# Tuning a minibinder against a microcystin-dependent protein

The target was a microcystin-dependent protein from Alphaproteobacteria, or possibly one domain of it: MNSIKILALTAASGAALLGAPGPATAQSEPLIGQVSLFGTNFCPRGWLAADGAVLPIAQYSALFSLFGTTYGGDGRTTFALPDLRDRAPVGESRTNRLGSRSDTRGAGQPNASQGGVLAMRWCVAVQGVFPGRS

The starting design was a 90-residue minibinder: PSEKDKAMKKEIEEIIKELDKQISLPPEKVDPEALRKAINEFKEVPEKYGEDYGAMVKAFQDLLDNIPPEQVKELAKHFKARLEEVLEKL

Folding the sequences together gives this model.
């Protein structure tokens, strides 16, 4: 029955219309370890909240290779995400080493030129492109 | 620090010296097998002293198996950084 073979494969190749590329989303793949601010009450798929969660190295090997134990964990089976809840990140310097914390007294307390603060959600990309190190 | 910790630290520092030889090369000259050897040496050194870093070793073995060749130098730099963290805890 020759007609059966022809029919099945021809229908599957209608997926060629699936090869029509839609425009890329507004954002390309994130860099693994990228920290971004989101206005939603959740992190998108491929991101985790920057809430200090302790993660297994075996499941997040790429992120571990980048973060190490900078934000916590034992470096043997676990590591941690940064905890940006109730914190504003600052640029790393000699006095503010990567991962160091200084819980502000009166976070959001204005000086003469500052207004208040608005809480949003910090997220860490756990999937995406593996970044190069300079 | 115990005498065990001091001996293990010295051996890890030797692994870092071998990594530095690769890291000093242009990216196209970095040998992935030299990095793999360094990762395997790190597996063996803590085990000699009864310490287990198997998850770190497996993480870097898996990364080396799955990255493009042009990123091997960068992976070596990340592995060195993780070894330096181990040294700081010893």
């Amino acid at each position: 029955m020759n007609s059966i073979k022809i029919l099945a494969l021809t229908a599957a190749s209608g997926a060629a219309l699936l090869g029509a590329p839609g425009p890329a989303t507004a954002q390309s793949e994130p860099l693994i370890g990228q920290v971004s601010l989101f206005g939603t009450n959740f992190c998108p798929r491929g991101w985790l909240a920057a809430d200090g969660a302790v993660l297994p190295i075996a499941q997040y090997s790429a992120l571990f290779s980048l973060f190490g134990t900078t934000y916590g964990g034992d470096g043997r089976t676990t590591f941690a995400l940064p905890d940006l809840r109730d914190r504003a990140p600052v640029g790393e310097s000699r006095t503010n080493r990567l991962g160091s914390r200084s819980d502000t007294r009166g976070a959001g307390q204005p000086n003469a030129s500052q207004g208040g603060v608005l809480a949003m959600r910090w997220c860490v990309a756990v999937q995406g492109v593996f970044p190069g190190r300079s | 620090p115990s005498e065990k910790d001091k001996a293990m630290k010295k051996e890890i520092e030797e692994i870092i010296k071998e990594l530095d030889k690769q890291i000093s090369l242009p990216p196209e000259k970095v040998d992935p097998e030299a990095l793999r050897k360094a990762i395997n040496e790190f597996k063996e050194v803590p085990e000699k002293y009864g310490e287990d870093y198997g998850a770190m070793v497996k993480a870097f073995q898996d990364l080396l198996d799955n990255i493009p060749p042009e990123q091997v130098k960068e992976l070596a730099k990340h592995f060195k950084a993780r070894l330096e963290e181990v040294l700081e805890k010893l």

The site comprised a partly helical stretch of the target from Ile57 to Phe67, the loop that follows it through Thr77, and a separate loop from Phe130 to Ser134. The binder met it with its third and fourth helices and the loop leading into the third.

Every structure here was modelled, and every verdict on binding came from computation rather than measurement. Each candidate was built on, and compared with, the best design up to that point, called the parent sequence.

## 1. p.Lys89His

With p.Lys89His, the modelled interaction stayed about the same. Lys89, at the end of the binder's fourth helix, had donated a hydrogen bond to the backbone of target Asp74, while the shorter histidine made no lasting contact. That peripheral bond apparently contributed little. The parent sequence was retained.

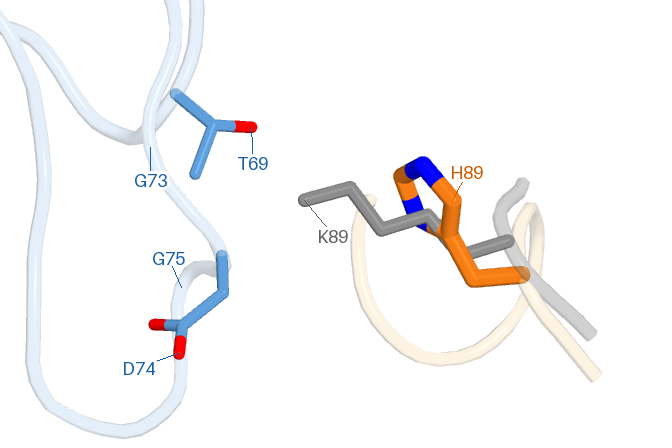
The p.Lys89His substitution near target Thr69, Gly73, Asp74 and Gly75, with the old side chain in gray, the new one in orange and the target's residues in blue. These views use one predicted model apiece and draw its polar contacts as dashes; some don't hold up in repeat predictions, and the text doesn't count them.

## 2. p.Tyr53Arg

The p.Tyr53Arg candidate underperformed badly in silico and was dropped. Tyr53, in the loop before the binder's third helix, had both lain against target Arg76 and hydrogen-bonded to it. With arginine there, the complex could not be modelled reliably. An aromatic ring is a good partner for arginine's flat, charged tip, and replacing it with another positive charge probably added repulsion to the loss of packing.

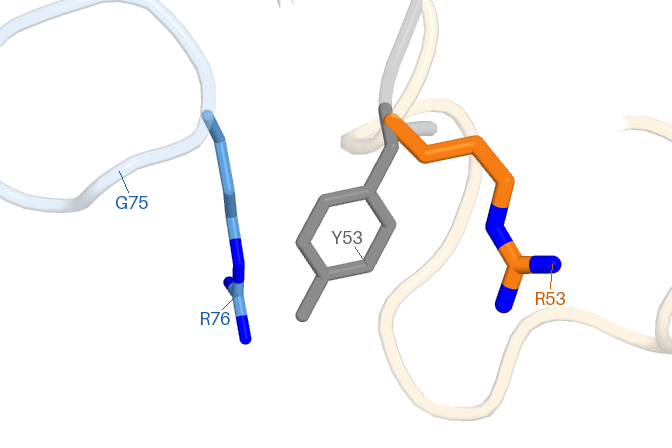
The p.Tyr53Arg substitution beside target Gly75 and Arg76.

## 3. p.Ala59Leu

The p.Ala59Leu substitution was expected to hurt a great deal and was not kept. Ala59, in the binder's third helix, had rested its methyl group on target Ser61. The leucine variant found no convincing placement on the target, which suggested that the helix sat too close there to admit a larger side chain.

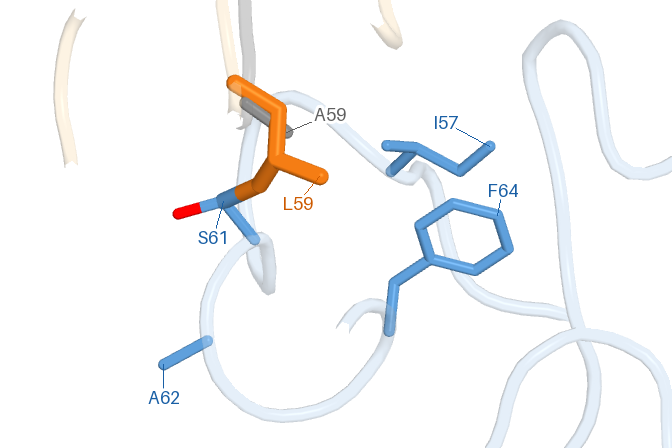
The p.Ala59Leu substitution among target Ile57, Ser61, Ala62 and Phe64.

## 4. p.Arg82Lys

The modelled interaction got weaker with p.Arg82Lys, so the parent sequence stood. From the binder's fourth helix, Arg82 had packed against target Phe64, Ser65 and Gly68 and hydrogen-bonded to the Ser65 backbone. Lysine preserved the charge, yet its binding mode was uncertain. Arginine's broad guanidinium group, which can pack and donate hydrogen bonds at once, seemed to matter beyond its charge.

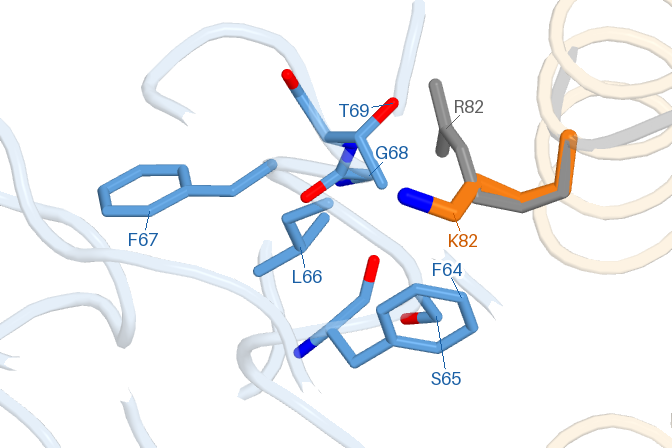
The p.Arg82Lys variant overlaid on the parent's pose, near target Phe64, Ser65, Gly68 and Thr69.

## 5. p.Arg82Thr

The p.Arg82Thr candidate was expected to be a much weaker binder and was set aside. It gave no dependable model of the complex. Threonine is short, uncharged and a poor helix former, and it probably could not reach the surface around target Ser65 that Arg82 had covered. Lysine's length and charge may explain why it had cost less.

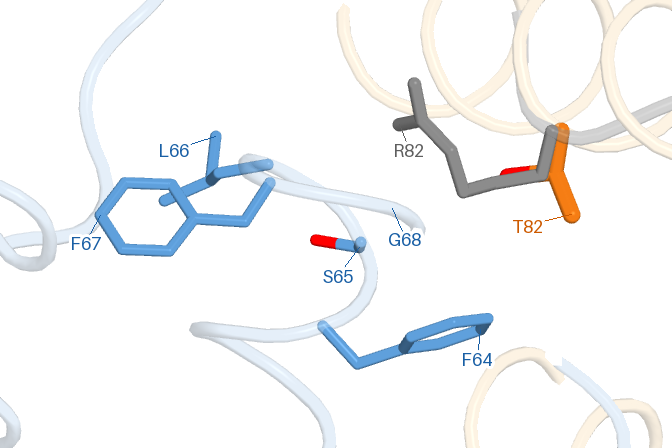
The p.Arg82Thr variant overlaid on the parent's pose, near target Phe64, Ser65, Leu66, Phe67 and Gly68.

## 6. p.Tyr53Gln

The p.Tyr53Gln candidate underperformed in silico, leaving the parent sequence in place. Glutamine can form hydrogen bonds, but it lacks the ring that binder Tyr53 had laid against target Arg76, and the variant's position on the target was unresolved. The milder penalty than with arginine fitted the idea that losing the ring was costly and adding a positive charge costlier still.

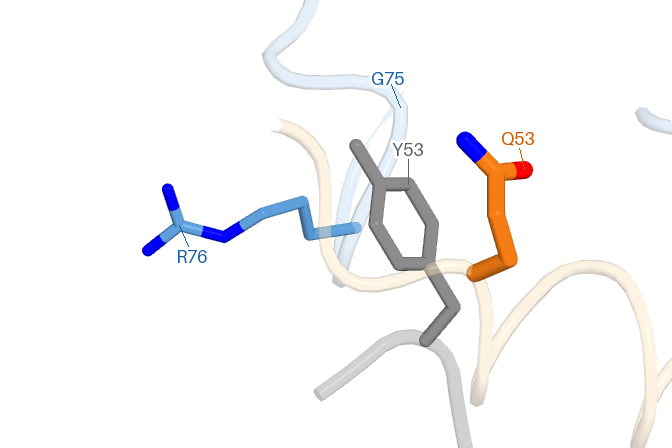
The p.Tyr53Gln substitution next to target Gly75 and Arg76.

## 7. p.Glu74Asn

With p.Glu74Asn, the modelled interaction got stronger, and this candidate became the parent sequence. Glu74, in the binder's fourth helix, had packed against target Gly132 and Arg133 and hydrogen-bonded to the Arg133 backbone. Asn74 kept all of this and added a hydrogen bond to the backbone of target Pro131. An amide can donate as well as accept hydrogen bonds, so it plausibly suited this exposed backbone better than a carboxylate did.

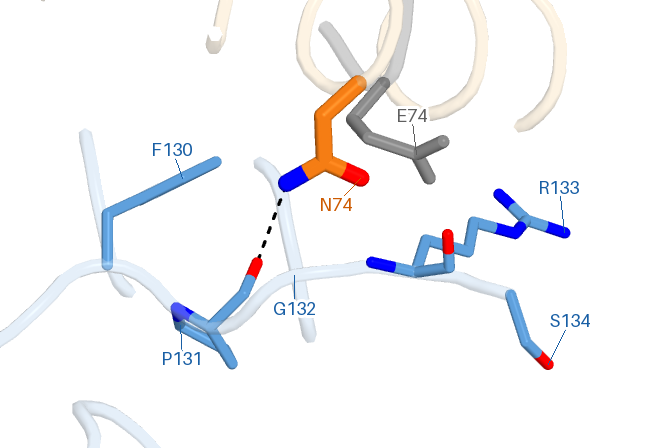
The p.Glu74Asn substitution along the target loop from Phe130 to Ser134.

## 8. p.Leu63Phe/p.Lys77Leu

Together, p.Leu63Phe/p.Lys77Leu made the modelled interaction far weaker, and neither was carried forward. Leu63, in the binder's third helix, had touched target Ala62. Lys77, in the fourth, had leaned on target Arg133 and hydrogen-bonded to it through its own backbone. No trustworthy arrangement emerged for the variant. Crowding by the phenylalanine ring was one possibility, but this candidate could not separate the two effects.

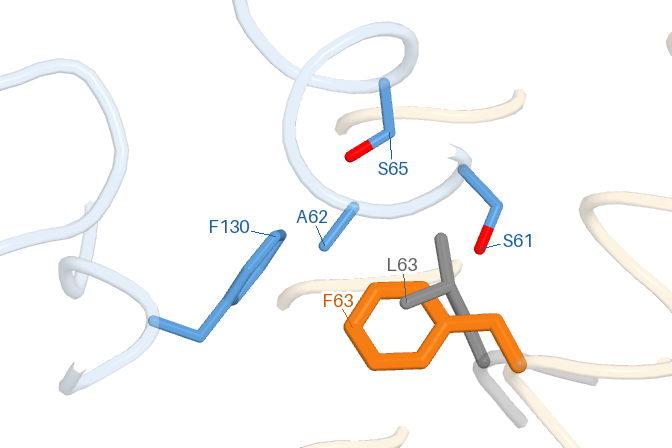
The p.Leu63Phe substitution near target Ser61, Ala62, Ser65 and Phe130.

## 9. p.Ala55Asp

The p.Ala55Asp candidate outperformed the parent sequence in silico and replaced it. Asp55, early in the binder's third helix, packed against target Ile57 just as alanine had. Elsewhere, binder Glu85 gained contact with target Gly68, while binder Asn74 lost its bond to target Pro131. These shifts did not clearly explain the gain. Aspartate is often favorable near a helix's start and may have complemented nearby target Arg76, although no salt bridge appeared.

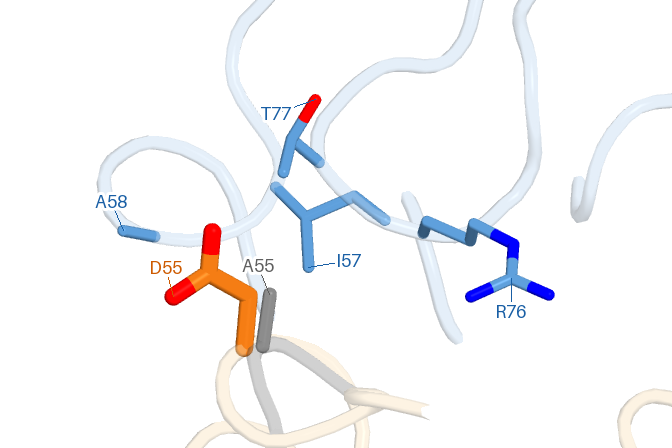
The p.Ala55Asp substitution beside target Ile57, Ala58, Arg76 and Thr77.

## 10. p.Ala59Gln/p.Gln71Leu

The p.Ala59Gln/p.Gln71Leu pair was expected to hurt severely and was discarded. Binder Ala59 had sat against target Ser61, and Gln71, in the fourth helix, had hydrogen-bonded to the backbone of target Phe130. The variant could not be placed with confidence. Leucine's side chain cannot make that bond, and glutamine again enlarged position 59, so either change might have contributed.

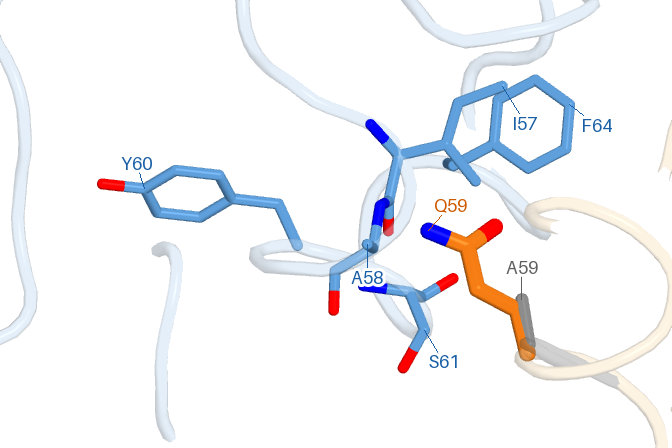
The p.Ala59Gln substitution overlaid on the parent's pose, near target Ile57, Tyr60, Ser61 and Phe64.

## 11. p.Leu75Val

In silico, p.Leu75Val performed about as well as the parent sequence, which was retained. Leu75, in the binder's fourth helix, had only grazed target Phe130, and valine did likewise. Binder Leu63 picked up contact with Phe130, to no evident benefit. Position 75 appeared marginal enough to tolerate a smaller hydrophobic residue.

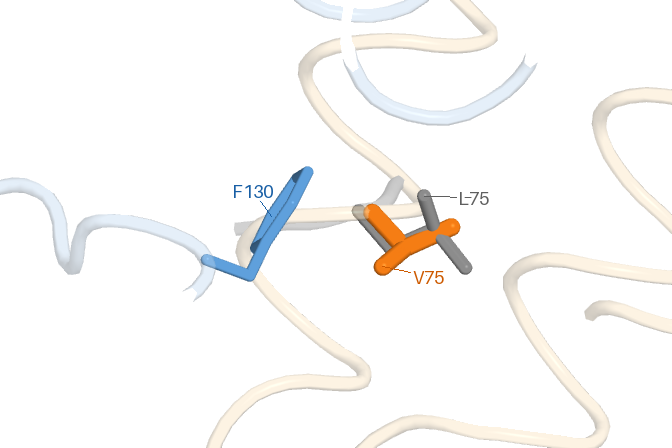
The p.Leu75Val substitution near target Phe130.

## 12. p.Leu63Phe

On its own, p.Leu63Phe was expected to give a far weaker binder, and it was not adopted. Where binder Leu63 had fitted against target Ala62, phenylalanine left no credible model of the complex. This substitution could therefore have accounted for the result of candidate 8 by itself. The space probably suited a flexible aliphatic chain better than a large, rigid ring.

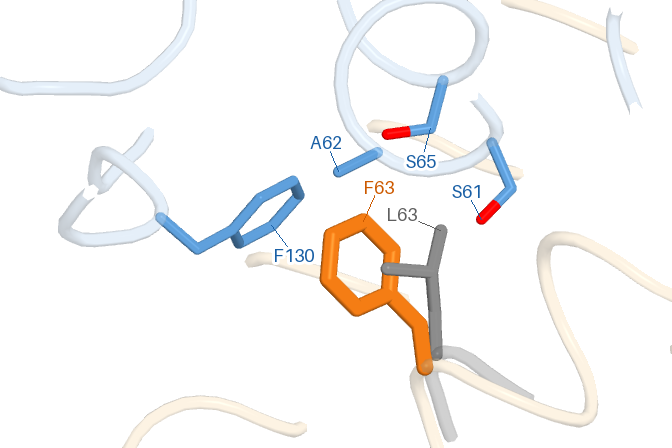
The p.Leu63Phe substitution among target Ser61, Ala62, Ser65 and Phe130.

## 13. p.Gln71Val

The p.Gln71Val substitution left the modelled interaction essentially unchanged and was not carried forward. The hydrogen bond from binder Gln71 to the target Phe130 backbone disappeared, and valine merely brushed target Gly132. Binder Lys77 also stopped packing against target Arg133. Since the Gln71 bond seemed dispensable, suspicion for candidate 10 fell mainly on position 59, though leucine at 71 was never tested alone.

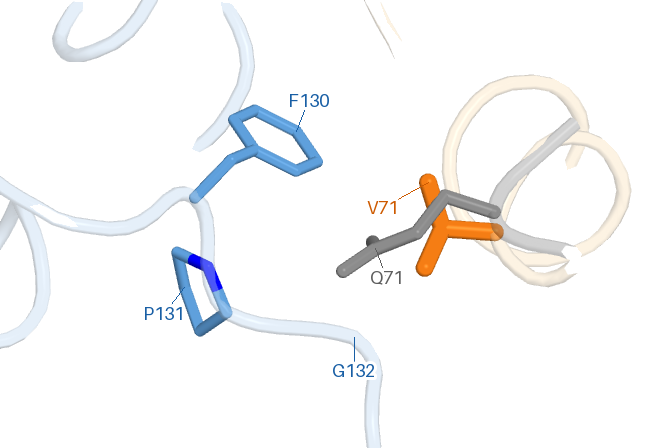
The p.Gln71Val substitution beside target Phe130, Pro131 and Gly132.

## 14. p.Leu63Phe/p.Asn74Tyr

The p.Leu63Phe/p.Asn74Tyr candidate underperformed by a wide margin in silico, and the parent sequence stayed. Binder Leu63 had contacted target Ala62, and binder Asn74 had nestled against target Gly132 and Arg133. With both made aromatic, the docking was unreliable. Because p.Leu63Phe had already been so damaging alone, this revealed little about tyrosine at 74.

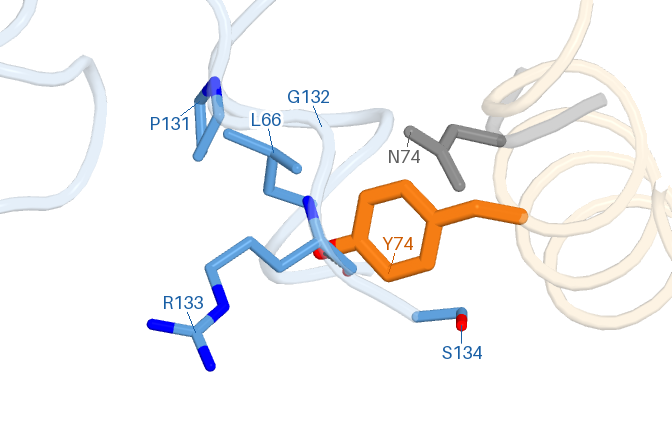
The p.Asn74Tyr substitution near target Leu66, Pro131, Gly132, Arg133 and Ser134.

## 15. p.Asp55Leu

The modelled interaction became much weaker with p.Asp55Leu, so aspartate was kept. Binder Leu55 preserved the contact with target Ile57 and also reached target Thr77, while binder Asn74 and Lys77 gained hydrogen bonds with target Arg133. The contacts thus did not explain the loss. With aspartate ahead of both alanine and leucine, this position seemed to prefer a polar, acidic side chain despite its hydrophobic neighbor.

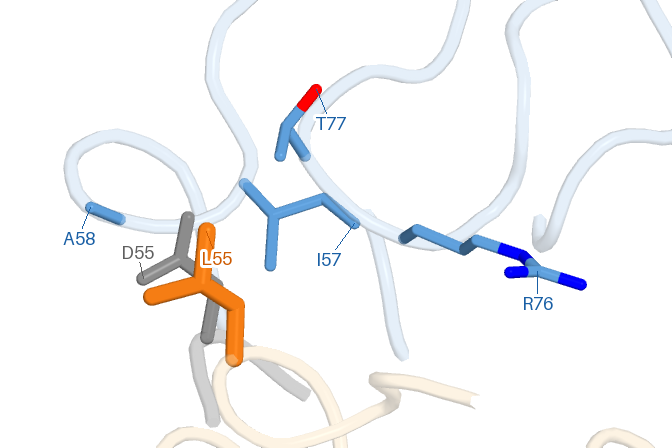
The p.Asp55Leu substitution beside target Ile57, Ala58, Arg76 and Thr77.

## 16. p.His78Ala/p.Ala81Glu

The p.His78Ala/p.Ala81Glu candidate was expected to be a stronger binder and became the parent sequence. In the binder's fourth helix, His78 had packed against target Leu66, Phe130 and Arg133, whereas Ala78 touched target Ser65 instead. One turn along, Ala81 had made no persistent contact, but Glu81 formed a salt bridge with target Arg133. Binder Asn74 also hydrogen-bonded to the Arg133 backbone, and binder Arg82 settled against Ser65.

The smaller residue may have let the helix seat more closely while glutamate paired with the target's positive charge. Neither substitution was tried alone, so the credit belonged to the pair.

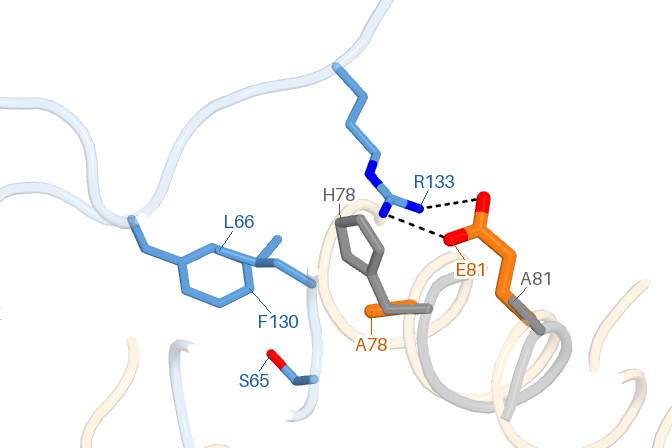
The p.His78Ala/p.Ala81Glu substitutions near target Ser65, Leu66, Phe130 and Arg133.

## 17. p.Lys6Glu/p.Arg82Phe

With p.Lys6Glu/p.Arg82Phe, the candidate underperformed heavily in silico and was rejected. Lys6, in the binder's first helix, had no regular contact with the target, while binder Arg82 had spanned target Phe64, Ser65 and Gly68. The variant yielded no well-defined complex. Phenylalanine cannot supply arginine's hydrogen bond to the Ser65 backbone, and the earlier results at 82 made it the likelier cause, although p.Lys6Glu was not ruled out.

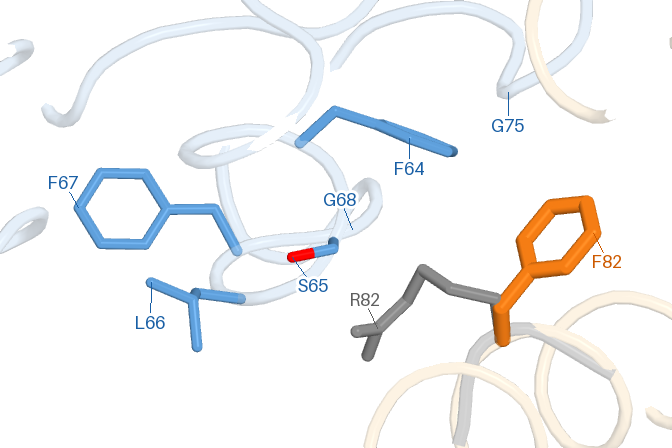
The p.Arg82Phe substitution overlaid on the parent's pose, near target Phe64, Ser65, Gly68 and Gly75.

## The resulting design and what the target favors

The best design overall was candidate 16, carrying p.Ala55Asp/p.Glu74Asn/p.His78Ala/p.Ala81Glu: PSEKDKAMKKEIEEIIKELDKQISLPPEKVDPEALRKAINEFKEVPEKYGEDYGDMVKAFQDLLDNIPPEQVKNLAKAFKERLEEVLEKL

It was expected to be a much stronger binder than the starting design, and its interface was modelled with confidence.

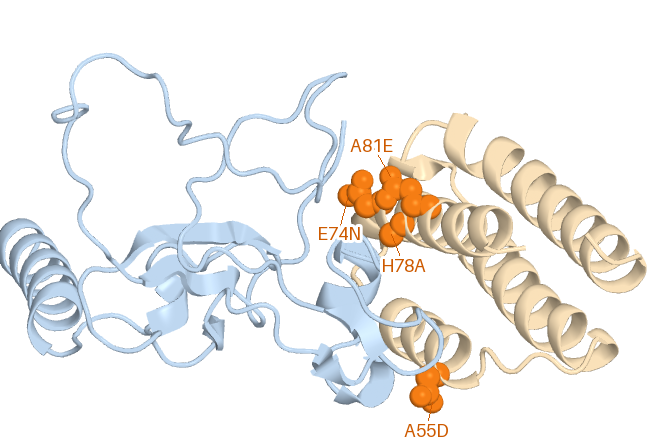
The whole final complex, with the target in pale blue, the binder in pale orange and the side chains that differ from the start as orange spheres.

Along the target's helical stretch, the predictions favored a close fit: a small alanine at binder position 59 against Ser61, leucine at 63 against Ser61 and Ala62, and arginine at 82 across Phe64, Ser65 and Gly68. Binder Met56, Phe60 and Glu85 also contacted this region and the adjoining loop, but were never varied.

Around the target's arginines, the predictions favored aromatic, acidic and amide partners. Target Arg76 was held by binder Tyr53 and a salt bridge from the untested Glu51, with aspartate preferred nearby at 55. Target Arg133 was best served by asparagine at 74 along its backbone and by glutamate at 81, introduced together with alanine at 78.

Binder positions 71, 75 and 89 each tolerated a substitution with little predicted effect. The changes the predictions argued against were a larger residue at 59, phenylalanine at 63, leucine at 55, and giving up Tyr53 or Arg82, especially for a positive charge at 53 or a short side chain at 82.